Researcher: The target is a TetR/AcrR family transcriptional regulator from Thermomonosporaceae. The site is a mostly helical surface that mixes nonpolar and charged side chains, and the starting design is an 85-residue minibinder with three helices.

Target sequence: MRCIERQRPPDDGASSGGPRSGDRRPGGLRLAEVYDPARPGLPRGRSSLPAPVVRKAQRERLLGAVISAVAEHGYPGTTVAMVVARARVSRKAFYDHFTGLEDCFLTALADAQKVILRELMNAPKGLGEKPSPLAVLQAGLRSYLTLCAREPEYARCILVELPAVGPRALKGRNKAYGAVADVLRLWREHAAKRHPEWPPVEETAYRAAVGAIAELITAHVCAGDAAGLPALHGPLTAILLRILAAPLPYDG

Starting binder sequence: DDDDDDKFEDFLFLYKILEALIRIVFAFDPDPDEETMEELFEEAAEQLFEYAEENGEASDELEEEVEKEIKKLKKELKEEMKEDK

Here is the predicted structure of the unmutated complex.
């Protein structure tokens, strides 16, 4: 009873192109690599592919494999052996790229966030000229919720599994939450220029707002409902406006 | 006049938002490098200028101020990376 006995016998006889809808959304960039035991390994030994091409492909496979492995097994339940098996590369290749699982995982999250950042840089272009402060806040929130729904493995890794990695990862999360709090502060200060009647905001409110949003999103991801995240747009907007003392009218 | 000043300040605000988002990327990078950071800043500036041009608000004054802010931020991040070791 080996993995060999269960090498996807149904998939051997079934149409191999059929199931795209189970794990991935059409048209989106996938940050996690779906495990496929039928996927060929990279060339070994003498190869017709140049070494830099092989090395780049190894890195990309490992980064996608660690995200999917951690999302499936949790960080404490993930091993280098699982990652290399999923990526279909050797353990030696893994250590040619990374010092260990923590290094691989944090690198994968950073690379995924670079891709996400590039998507977010393009997201506001539909807002038109002179968007209202509320429209800006809602566009950013909607973009993040939609991204997490499209990339549920990433969302689980960054929101649920990151604390299990250890002190270095927690320091990184604190820095990231601080940066998000700075975004909210910049937004609030900018919006307040159009609303001189707004009361002052306690500095700690910005970090508290981040905590409230992160907890609510994390709860959805923990329940396996990343697909439901876009529906939180209204409730989370309302919470942000209350915590930040920004009484903007909105429909909820 | 006053409308031009408001638009200039709005674009600087958007750049500062992009700056904060870039800091999020590097919060988790176990071995951040300056070349990648500079690439991201150049991409962010390019997107901001493209947005300004599409809205008829591109100017030499805006470009000069954004470049000044980019230099300042790059210096700050390099100092932060040294302190984090």
């Amino acid at each position: 009873m080996r993995c060999i006995e269960r090498q996807r016998p149904p998939d051997d006889g079934a149409s191999s192109g059929g199931p795209r809808s189970g794990d991935r959304r059409p048209g989106g960039l996938r940050l996690a690599e779906v495990y496929d035991p039928a996927r060929p390994g990279l060339p070994r030994g003498r190869s017709s592919l140049p070494a830099p091409v092989v090395r780049k492909a190894q890195r990309e496979r490992l980064l996608g494999a660690v995200i999917s492995a951690v999302a499936e097994h949790g960080y404490p339940g993930t091993t280098v052996a699982m990652v290399v098996a999923r990526a279909r590369v050797s353990r030696k290749a893994f250590y040619d790229h990374f010092t260990g699982l923590e290094d691989c995982f944090l690198t994968a999250l950073a690379d995924a966030q670079k891709v996400i950042l590039r998507e977010l840089m393009n997201a506001p272009k539909g807002l038109g000229e002179k968007p209202s402060p509320l429209a800006v806040l809602q566009a950013g929130l909607r973009s993040y919720l939609t991204l997490c729904a499209r990339e549920p493995e990433y969302a689980r890794c960054i929101l649920v599994e990151l604390p299990a990695v250890g002190p270095r990862a927690l320091k990184g999360r604190n820095k990231a939450y601080g940066a998000v709090a700075d975004v909210l502060r910049l937004w609030r200060e900018h919006a307040a220029k159009r609303h001189p009647e707004w009361p002052p905001v306690e500095e700690t409110a910005y970090r508290a707002a981040v905590g409230a949003i992160a907890e609510l999103i994390t709860a959805h991801v923990c329940a396996g409902d990343a697909a439901g995240l876009p529906a939180l747009h209204g409730p989370l907007t309302a919470i942000l406006l209350r915590i930040l003392a920004a009484p903007l009218p909105y429909d909820g | 006049d006053d409308d031009d000043d408001d638009k200039f300040e709005d674009f600087l605000f958007l750049y500062k938002i992009l700056e904060a988002l870039i800091r999020i990327v590097f919060a988790f990078d176990p071995d951040p490098d300056e070349e990648t950071m500079e690439e991201l800043f150049e991409e962010a500036a390019e997107q901001l200028f493209e947005y300004a041009e599409e809205n008829g608000e591109a100017s030499d004054e805006l470009e000069e101020e954004v470049e000044k802010e980019i230099k300042k931020l790059k210096k700050e991040l390099k100092e932060e990376m040294k302190e984090d070791k």

Modeller: All the structures and binding effects here are computed predictions, not experimental findings. Each mutant is built on and compared with the reference, the best design so far. Residues numbered above 100 are the target's, and the others we discuss are the binder's.

Researcher: What does aspartate 10 to glycine do in the binder's first helix?

Modeller: Predicted binding is essentially unchanged, so the reference stays. Asp10 hydrogen-bonds to target His190 and forms a salt bridge with Arg194, while glycine makes no lasting contact. Those polar links appear dispensable in this design.

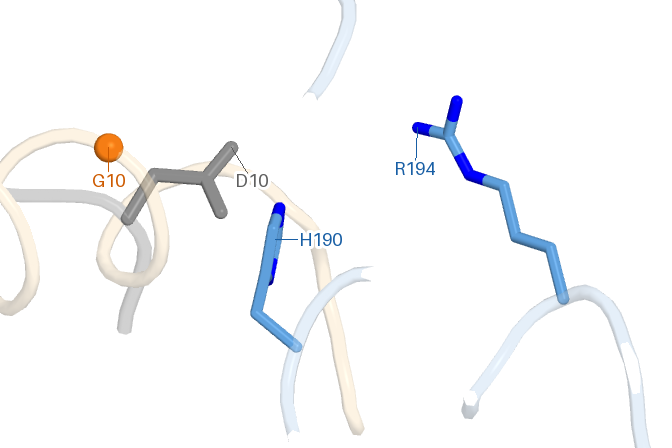
Aspartate 10 to glycine beside target His190 and Arg194, with the old side chain gray, the new one orange and target residues blue. In every panel, a dashed line is a polar contact in that particular model; only those that persist from model to model count as bonds in the text.

Researcher: How about phenylalanine 13 to tyrosine, valine 25 to glutamate and alanine 44 to tyrosine?

Modeller: Computed binding goes down, and the mutant is dropped. Tyr13 keeps the packing against target Leu186, Trp187 and His190, and Tyr44, in the second helix, reaches Met121. Glu25 still meets Lys114 and Leu117 but loses Gln113, while binder Asp29 loses its salt bridge to Lys114. A charge beside nonpolar Leu117 may be costly, though no substitution is isolated.

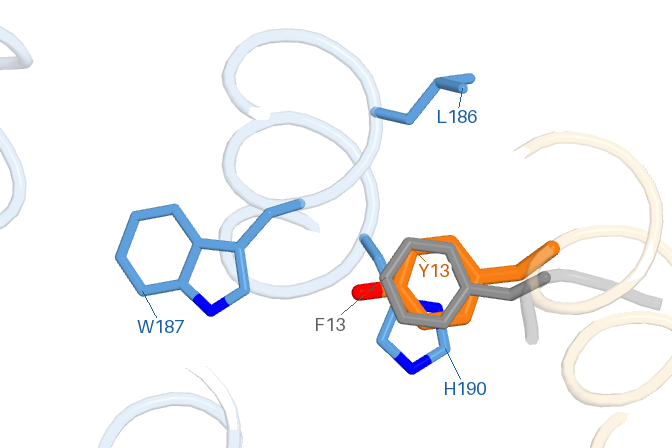
Phenylalanine 13 to tyrosine, with target Leu186, Trp187 and His190.

Researcher: And isoleucine 24 to phenylalanine, alanine 45 to valine and tyrosine 51 to asparagine?

Modeller: The modelled interface improves, making this the reference. Late in the first helix, Phe24 keeps the backbone hydrogen bond to target Gln113 and the contacts with Ala176 and Val180, and trades Ala179 for packing against Gln113. In the second helix, position 45 stays out of contact, and Asn51 gives up tyrosine's hydrogen bond to the Gly128 backbone. The ring at 24 may fill its space better, but the gain belongs to the three together.

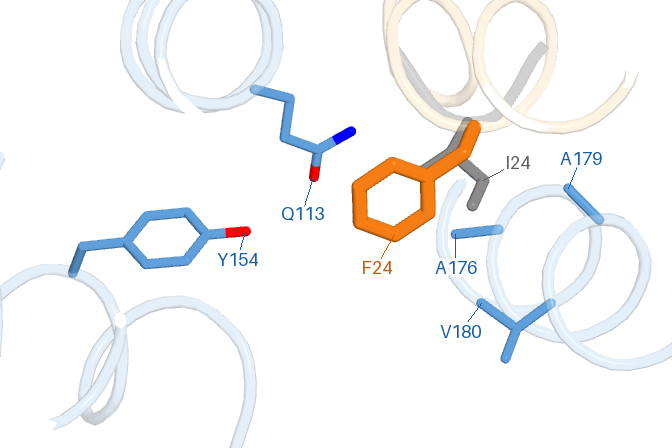
Isoleucine 24 to phenylalanine among target Gln113, Tyr154, Ala176, Ala179 and Val180.

Researcher: What follows from isoleucine 17 to valine alone?

Modeller: Predicted binding is improved, and Val17 joins the reference. Both side chains rest against target Val183 and Leu186 from the first helix, so the contacts do not explain the gain. Valine, one carbon smaller, may simply fit more comfortably.

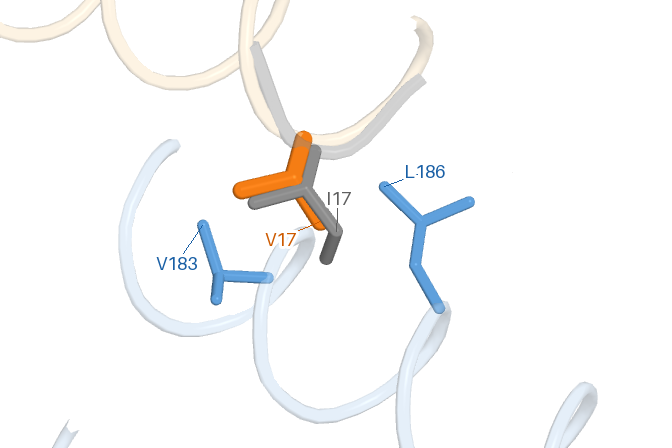
Isoleucine 17 to valine beside target Val183 and Leu186.

Researcher: What about aspartate 6 to glutamate, glutamine 47 to leucine and aspartate 84 to glutamate?

Modeller: The modelled interface deteriorates, so the reference stands. Leu47 gains packing against target Met121, but binder Leu48 loses it. Glu6 keeps the salt bridge to Lys130 without the accompanying packing, and Glu84, in the third helix, loses a backbone hydrogen bond to Lys175. The losses may together outweigh the new contact.

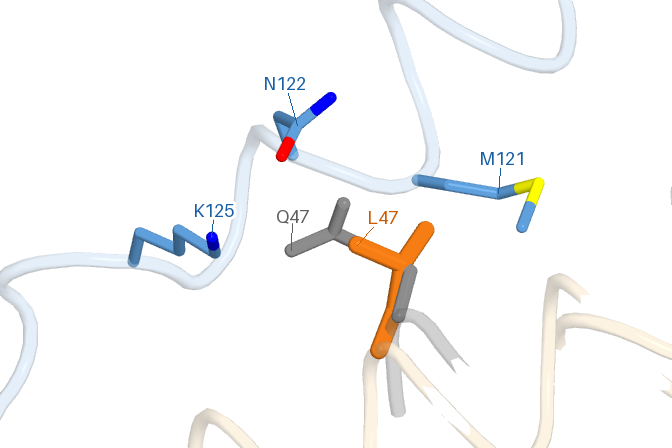
Glutamine 47 to leucine near target Met121, Asn122 and Lys125.

Researcher: Take leucine 21 to phenylalanine, alanine 27 to methionine and lysine 85 to aspartate.

Modeller: Computed binding goes down sharply, and none is kept. In the reference, Leu21 lies against target Leu117 and Leu120, loop residue Ala27 against Lys175 and Ala176, and terminal Lys85 only grazes Lys171. The mutant cannot be placed reliably, so crowding by the larger side chains is only a guess.

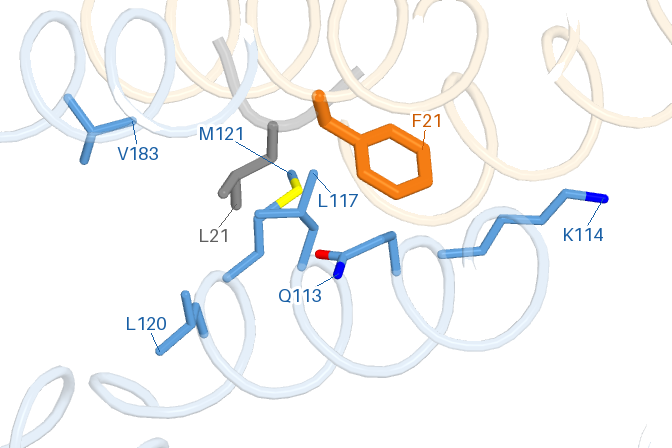
Leucine 21 to phenylalanine, with target Leu117, Leu120, Met121 and Val183.

Researcher: What does leucine 40 to glutamine do by itself?

Modeller: Predicted binding is greatly reduced, and the reference stays. Leu40, in the second helix, covers target Leu117, whereas glutamine lies against Lys114. Giving up that nonpolar contact seems costly in this particular background.

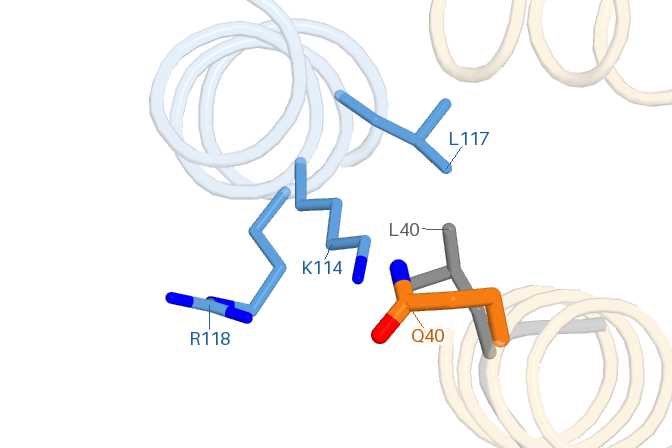
Leucine 40 to glutamine beside target Lys114, Leu117 and Arg118.

Researcher: And lysine 16 to leucine, valine 17 to leucine and valine 25 to histidine?

Modeller: The modelled interface deteriorates badly, and the mutant is set aside. In the reference, Lys16 and Val17 both touch target Leu186, and Val25 fits against Gln113, Lys114 and Leu117. Extra bulk at 17 or 25 could unseat the first helix, but there is no dependable bound arrangement to inspect.

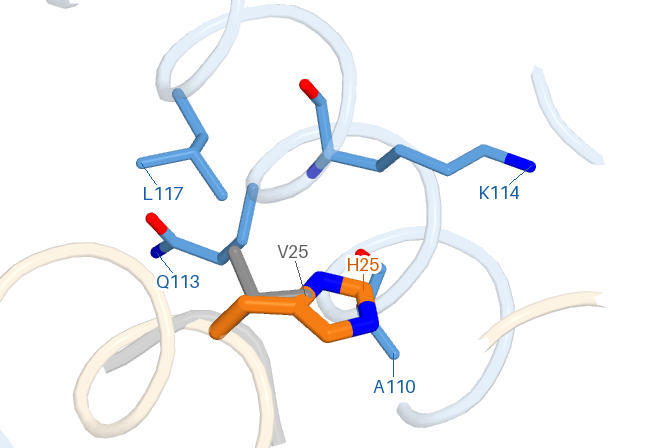
Valine 25 to histidine, with target Ala110, Gln113, Lys114 and Leu117.

Researcher: How do phenylalanine 13 to glutamate, glutamate 43 to proline and aspartate 84 to serine fare?

Modeller: Computed binding goes down steeply, so the reference holds. Glu13 exchanges aromatic packing against target Val136, Leu186, Trp187 and His190 for a salt bridge to Lys193. Pro43 loses the bridge to Arg118, Ser84 hydrogen-bonds to Lys175, and the binder shifts. Both the missing ring and a proline disturbing the second helix are plausible causes.

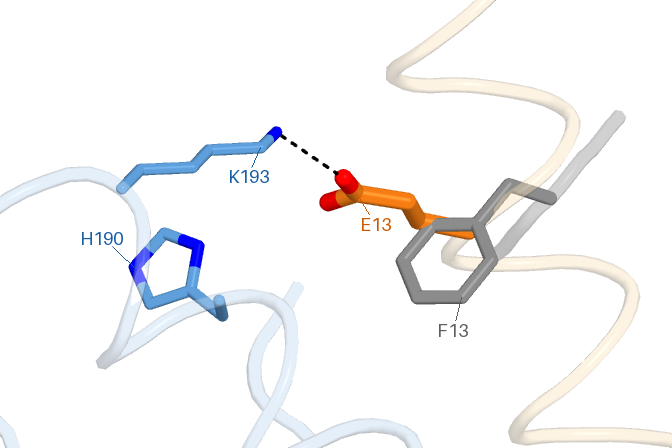
Phenylalanine 13 to glutamate near target His190 and Lys193, with the old binder laid onto the new pose.

Researcher: What about leucine 40 to glutamine, glutamine 47 to leucine and asparagine 55 to isoleucine?

Modeller: Computed binding goes up, and all three enter the reference. Gln40 again swaps target Leu117 for Lys114. Leu47 lies against Arg118 and Met121, where glutamine only brushed Asn122, and position 55 moves from Gly128 to Glu129. Binder Leu21 also gains Met121, and Glu50 pairs with Lys125. New packing along the second helix may offset the loss at 40. Gln40 and Leu47 each appear in a poorer mutant, so context seems to matter, and Ile55 cannot be credited alone.

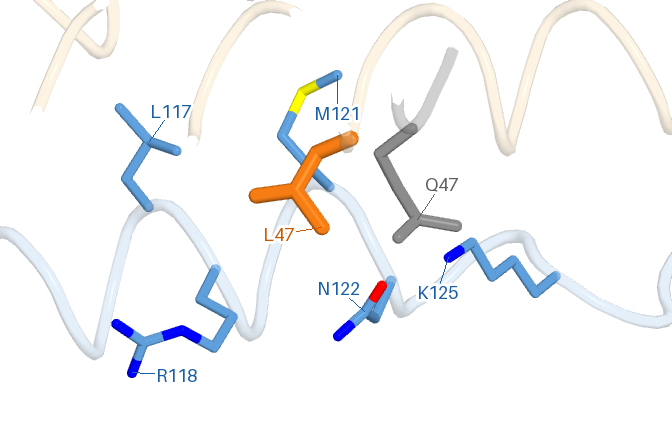
Glutamine 47 to leucine among target Leu117, Arg118, Met121, Asn122 and Lys125.

Researcher: Next is aspartate 6 to glutamate, leucine 14 to tyrosine and glutamate 54 to alanine.

Modeller: Predicted binding is about the same, and the reference is retained. Glu6 loses the salt bridge to target Lys130, and Ala54 still touches Lys125 but loses the hydrogen bonds to the Gly126 and Gly128 backbone. Tyr14 gains Pro124, and binder Lys7 pairs with Glu129. These changes may cancel, or each may matter little.

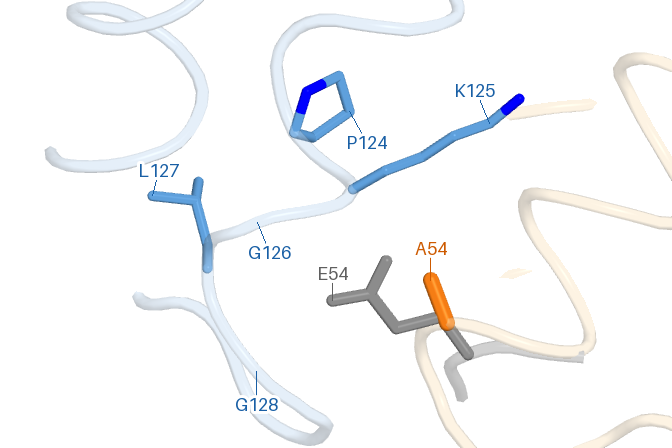
Glutamate 54 to alanine beside target Pro124 through Gly128.

Researcher: And glutamate 9 to aspartate, leucine 21 to glutamine and glutamate 80 to glycine?

Modeller: Predicted binding is much reduced, so none carries forward. Gln21 keeps target Leu117 and Met121 but loses Leu120 and Val183, and binder Val17 loses its packing too. The shorter Asp9 no longer bridges to Lys193, while position 80 has no stable contact either way. I suspect the polar amide among nonpolar neighbours, although glycine could also loosen the third helix.

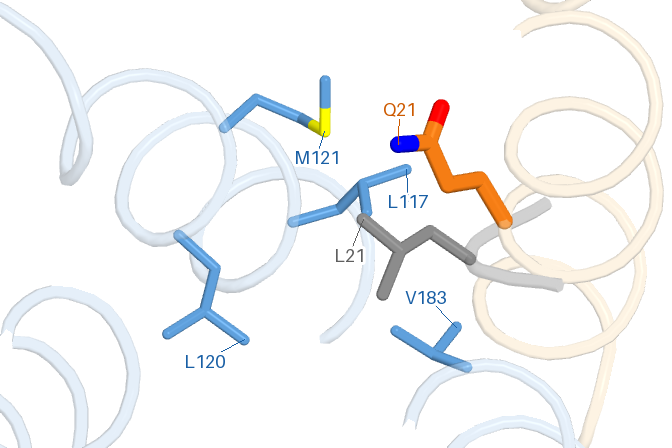
Leucine 21 to glutamine among target Leu117, Leu120, Met121 and Val183.

Researcher: What happens with leucine 14 to arginine, lysine 16 to glutamate and leucine 18 to aspartate?

Modeller: The modelled interface deteriorates severely, leaving the reference in place. Arg14 reaches target Pro124, Glu16 stays on Leu186, and Asp18 puts a charge against Met121 where leucine was. Binder Leu21, Phe24 and Phe28 each lose some packing, suggesting that the new charges disturb how the nonpolar face sits.

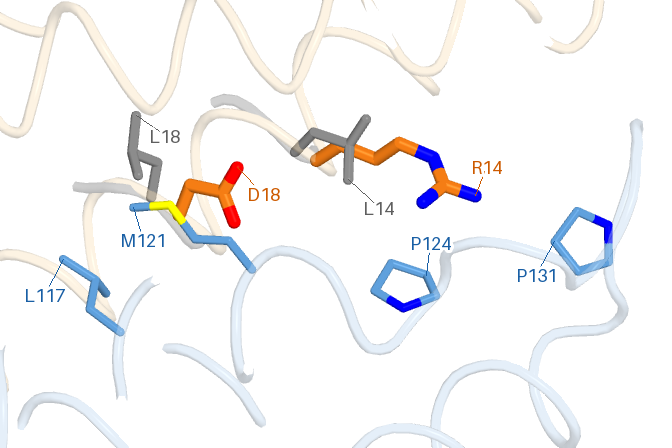
Leucine 18 to aspartate and leucine 14 to arginine, with target Leu117, Met121, Pro124 and Pro131.

Researcher: How about glutamate 50 to arginine alone?

Modeller: Computed binding goes down a long way, so Glu50 stays. Its salt bridge from the second helix to target Lys125 disappears, and arginine finds no lasting partner. Binder Glu54 also loses its hydrogen bond to Gly126. The charge reversal probably turns attraction into repulsion.

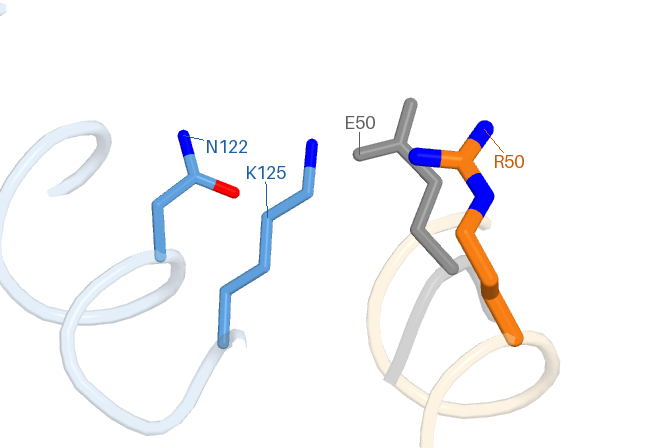
Glutamate 50 to arginine near target Asn122 and Lys125.

Researcher: Consider valine 17 to aspartate, leucine 18 to phenylalanine and phenylalanine 24 to methionine.

Modeller: Predicted binding is sharply reduced, and the mutant is discarded. The reference has Val17 on target Val183 and Leu186, Leu18 on Met121, and Phe24 among Gln113, Ile116, Ala176 and Val180. Burying aspartate is a likely penalty, but the mutant's placement is too uncertain to give new contacts.

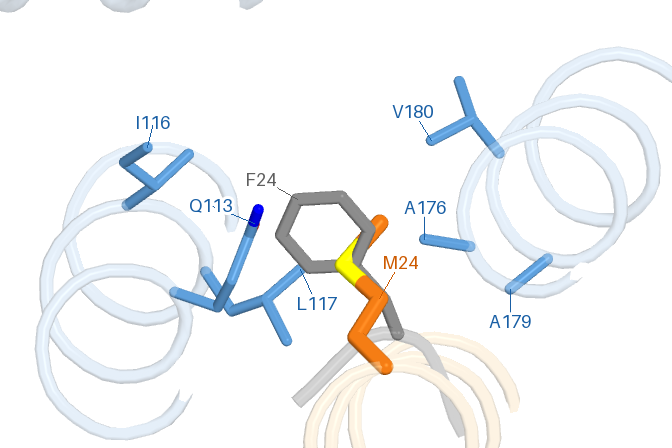
Phenylalanine 24 to methionine, with target Gln113, Ile116, Ala176 and Val180.

Researcher: What of lysine 16 to valine, phenylalanine 24 to glutamine and leucine 48 to isoleucine?

Modeller: The modelled interface deteriorates greatly, and the reference remains. Lys16 normally rests on target Leu186, while Leu48 hardly reaches Met121. Glutamine probably cannot replace the broad packing of Phe24, and valine favors helices less than lysine does, though no reliable complex emerges to support either idea.

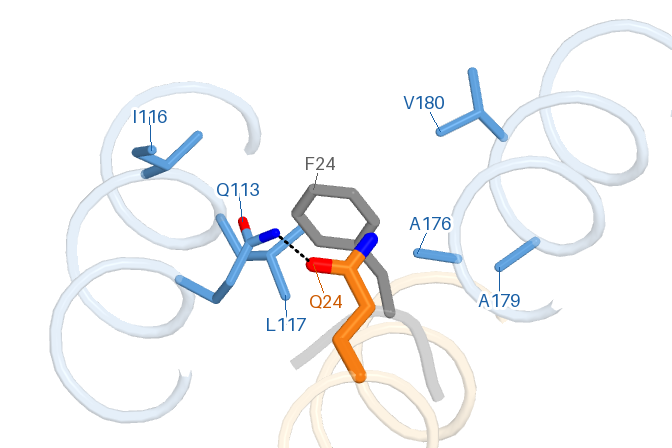
Phenylalanine 24 to glutamine, with target Gln113, Ile116, Ala176 and Val180.

Researcher: And glutamate 9 to leucine, aspartate 10 to histidine and lysine 16 to tyrosine?

Modeller: Computed binding goes down heavily, so these are left behind. Leu9 loses the salt bridge to target Lys193, and His10 the hydrogen bond to His190. Tyr16 stays on Leu186, but binder Val17, Leu18 and Leu21 all lose packing. Since glycine at 10 is tolerated in the starting design, that missing hydrogen bond is unlikely to be the whole cause.

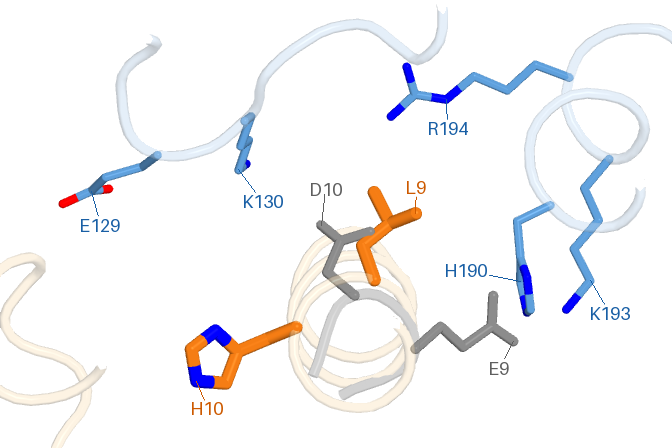
Glutamate 9 to leucine and aspartate 10 to histidine near target Lys130, His190, Lys193 and Arg194.

Researcher: How do phenylalanine 24 to histidine, aspartate 29 to alanine and glutamate 54 to isoleucine fare?

Modeller: Predicted binding is strongly reduced, and the reference is kept. There, loop residue Asp29 only skims target Ala110, and Glu54 hydrogen-bonds to the Gly126 and Gly128 backbone. The mutant's contacts cannot be assigned with confidence. An earlier mutant tolerates alanine at 54, so the smaller, more polar ring at 24 is my main suspect.

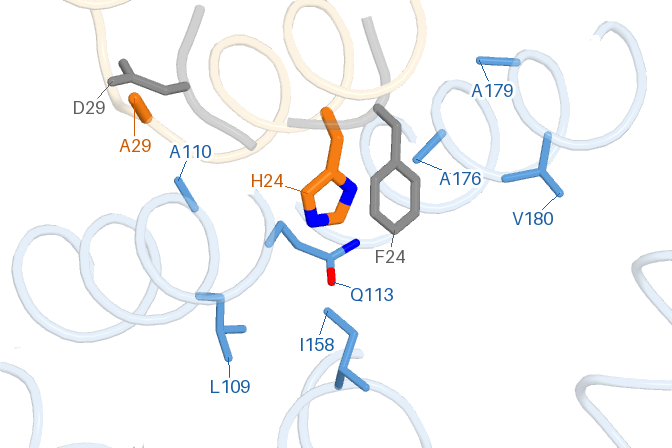
Phenylalanine 24 to histidine and aspartate 29 to alanine, with target Ala110, Gln113, Ala176 and Val180.

Researcher: Which design is best overall?

Modeller: The one combining isoleucine 17 to valine, isoleucine 24 to phenylalanine, leucine 40 to glutamine, alanine 45 to valine, glutamine 47 to leucine, tyrosine 51 to asparagine and asparagine 55 to isoleucine. Its predicted binding is greatly improved over the start, and its interface is modelled with confidence.

Final binder sequence: DDDDDDKFEDFLFLYKVLEALIRFVFAFDPDPDEETMEEQFEEAVELLFENAEEIGEASDELEEEVEKEIKKLKKELKEEMKEDK

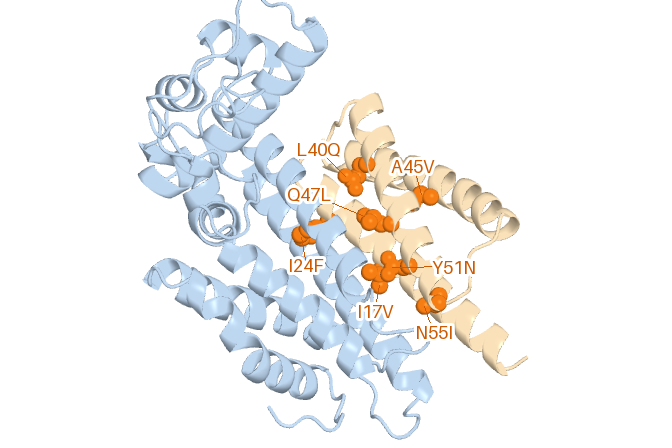
The whole final complex, with the target pale blue, the binder pale orange and side chains that differ from the start as orange spheres.

Researcher: So what does this target want from a binder?

Modeller: The predictions favor a nonpolar face on the first helix. It has aromatic rings at 13, against target Leu186, Trp187 and His190, and at 24, among Gln113, Ile116, Ala176 and Val180. Compact valines suit 17 and 25, and leucines at 18 and 21 cover Met121, with Leu21 also reaching Leu117 and Leu120. In the following loop, Phe28 packs extensively, although no mutant tests it.

On the second helix, they favor an acidic residue at 50 facing target Lys125, while Glu43 pairs with Arg118. Gln40, Leu47 and Ile55 are favored as a set, and Gln40 alone is not. They argue against a positive charge at 50 and, on the less direct evidence of combined substitutions, against charged or polar side chains on the nonpolar face, extra bulk at 17, 21 or 25, and replacing Phe24.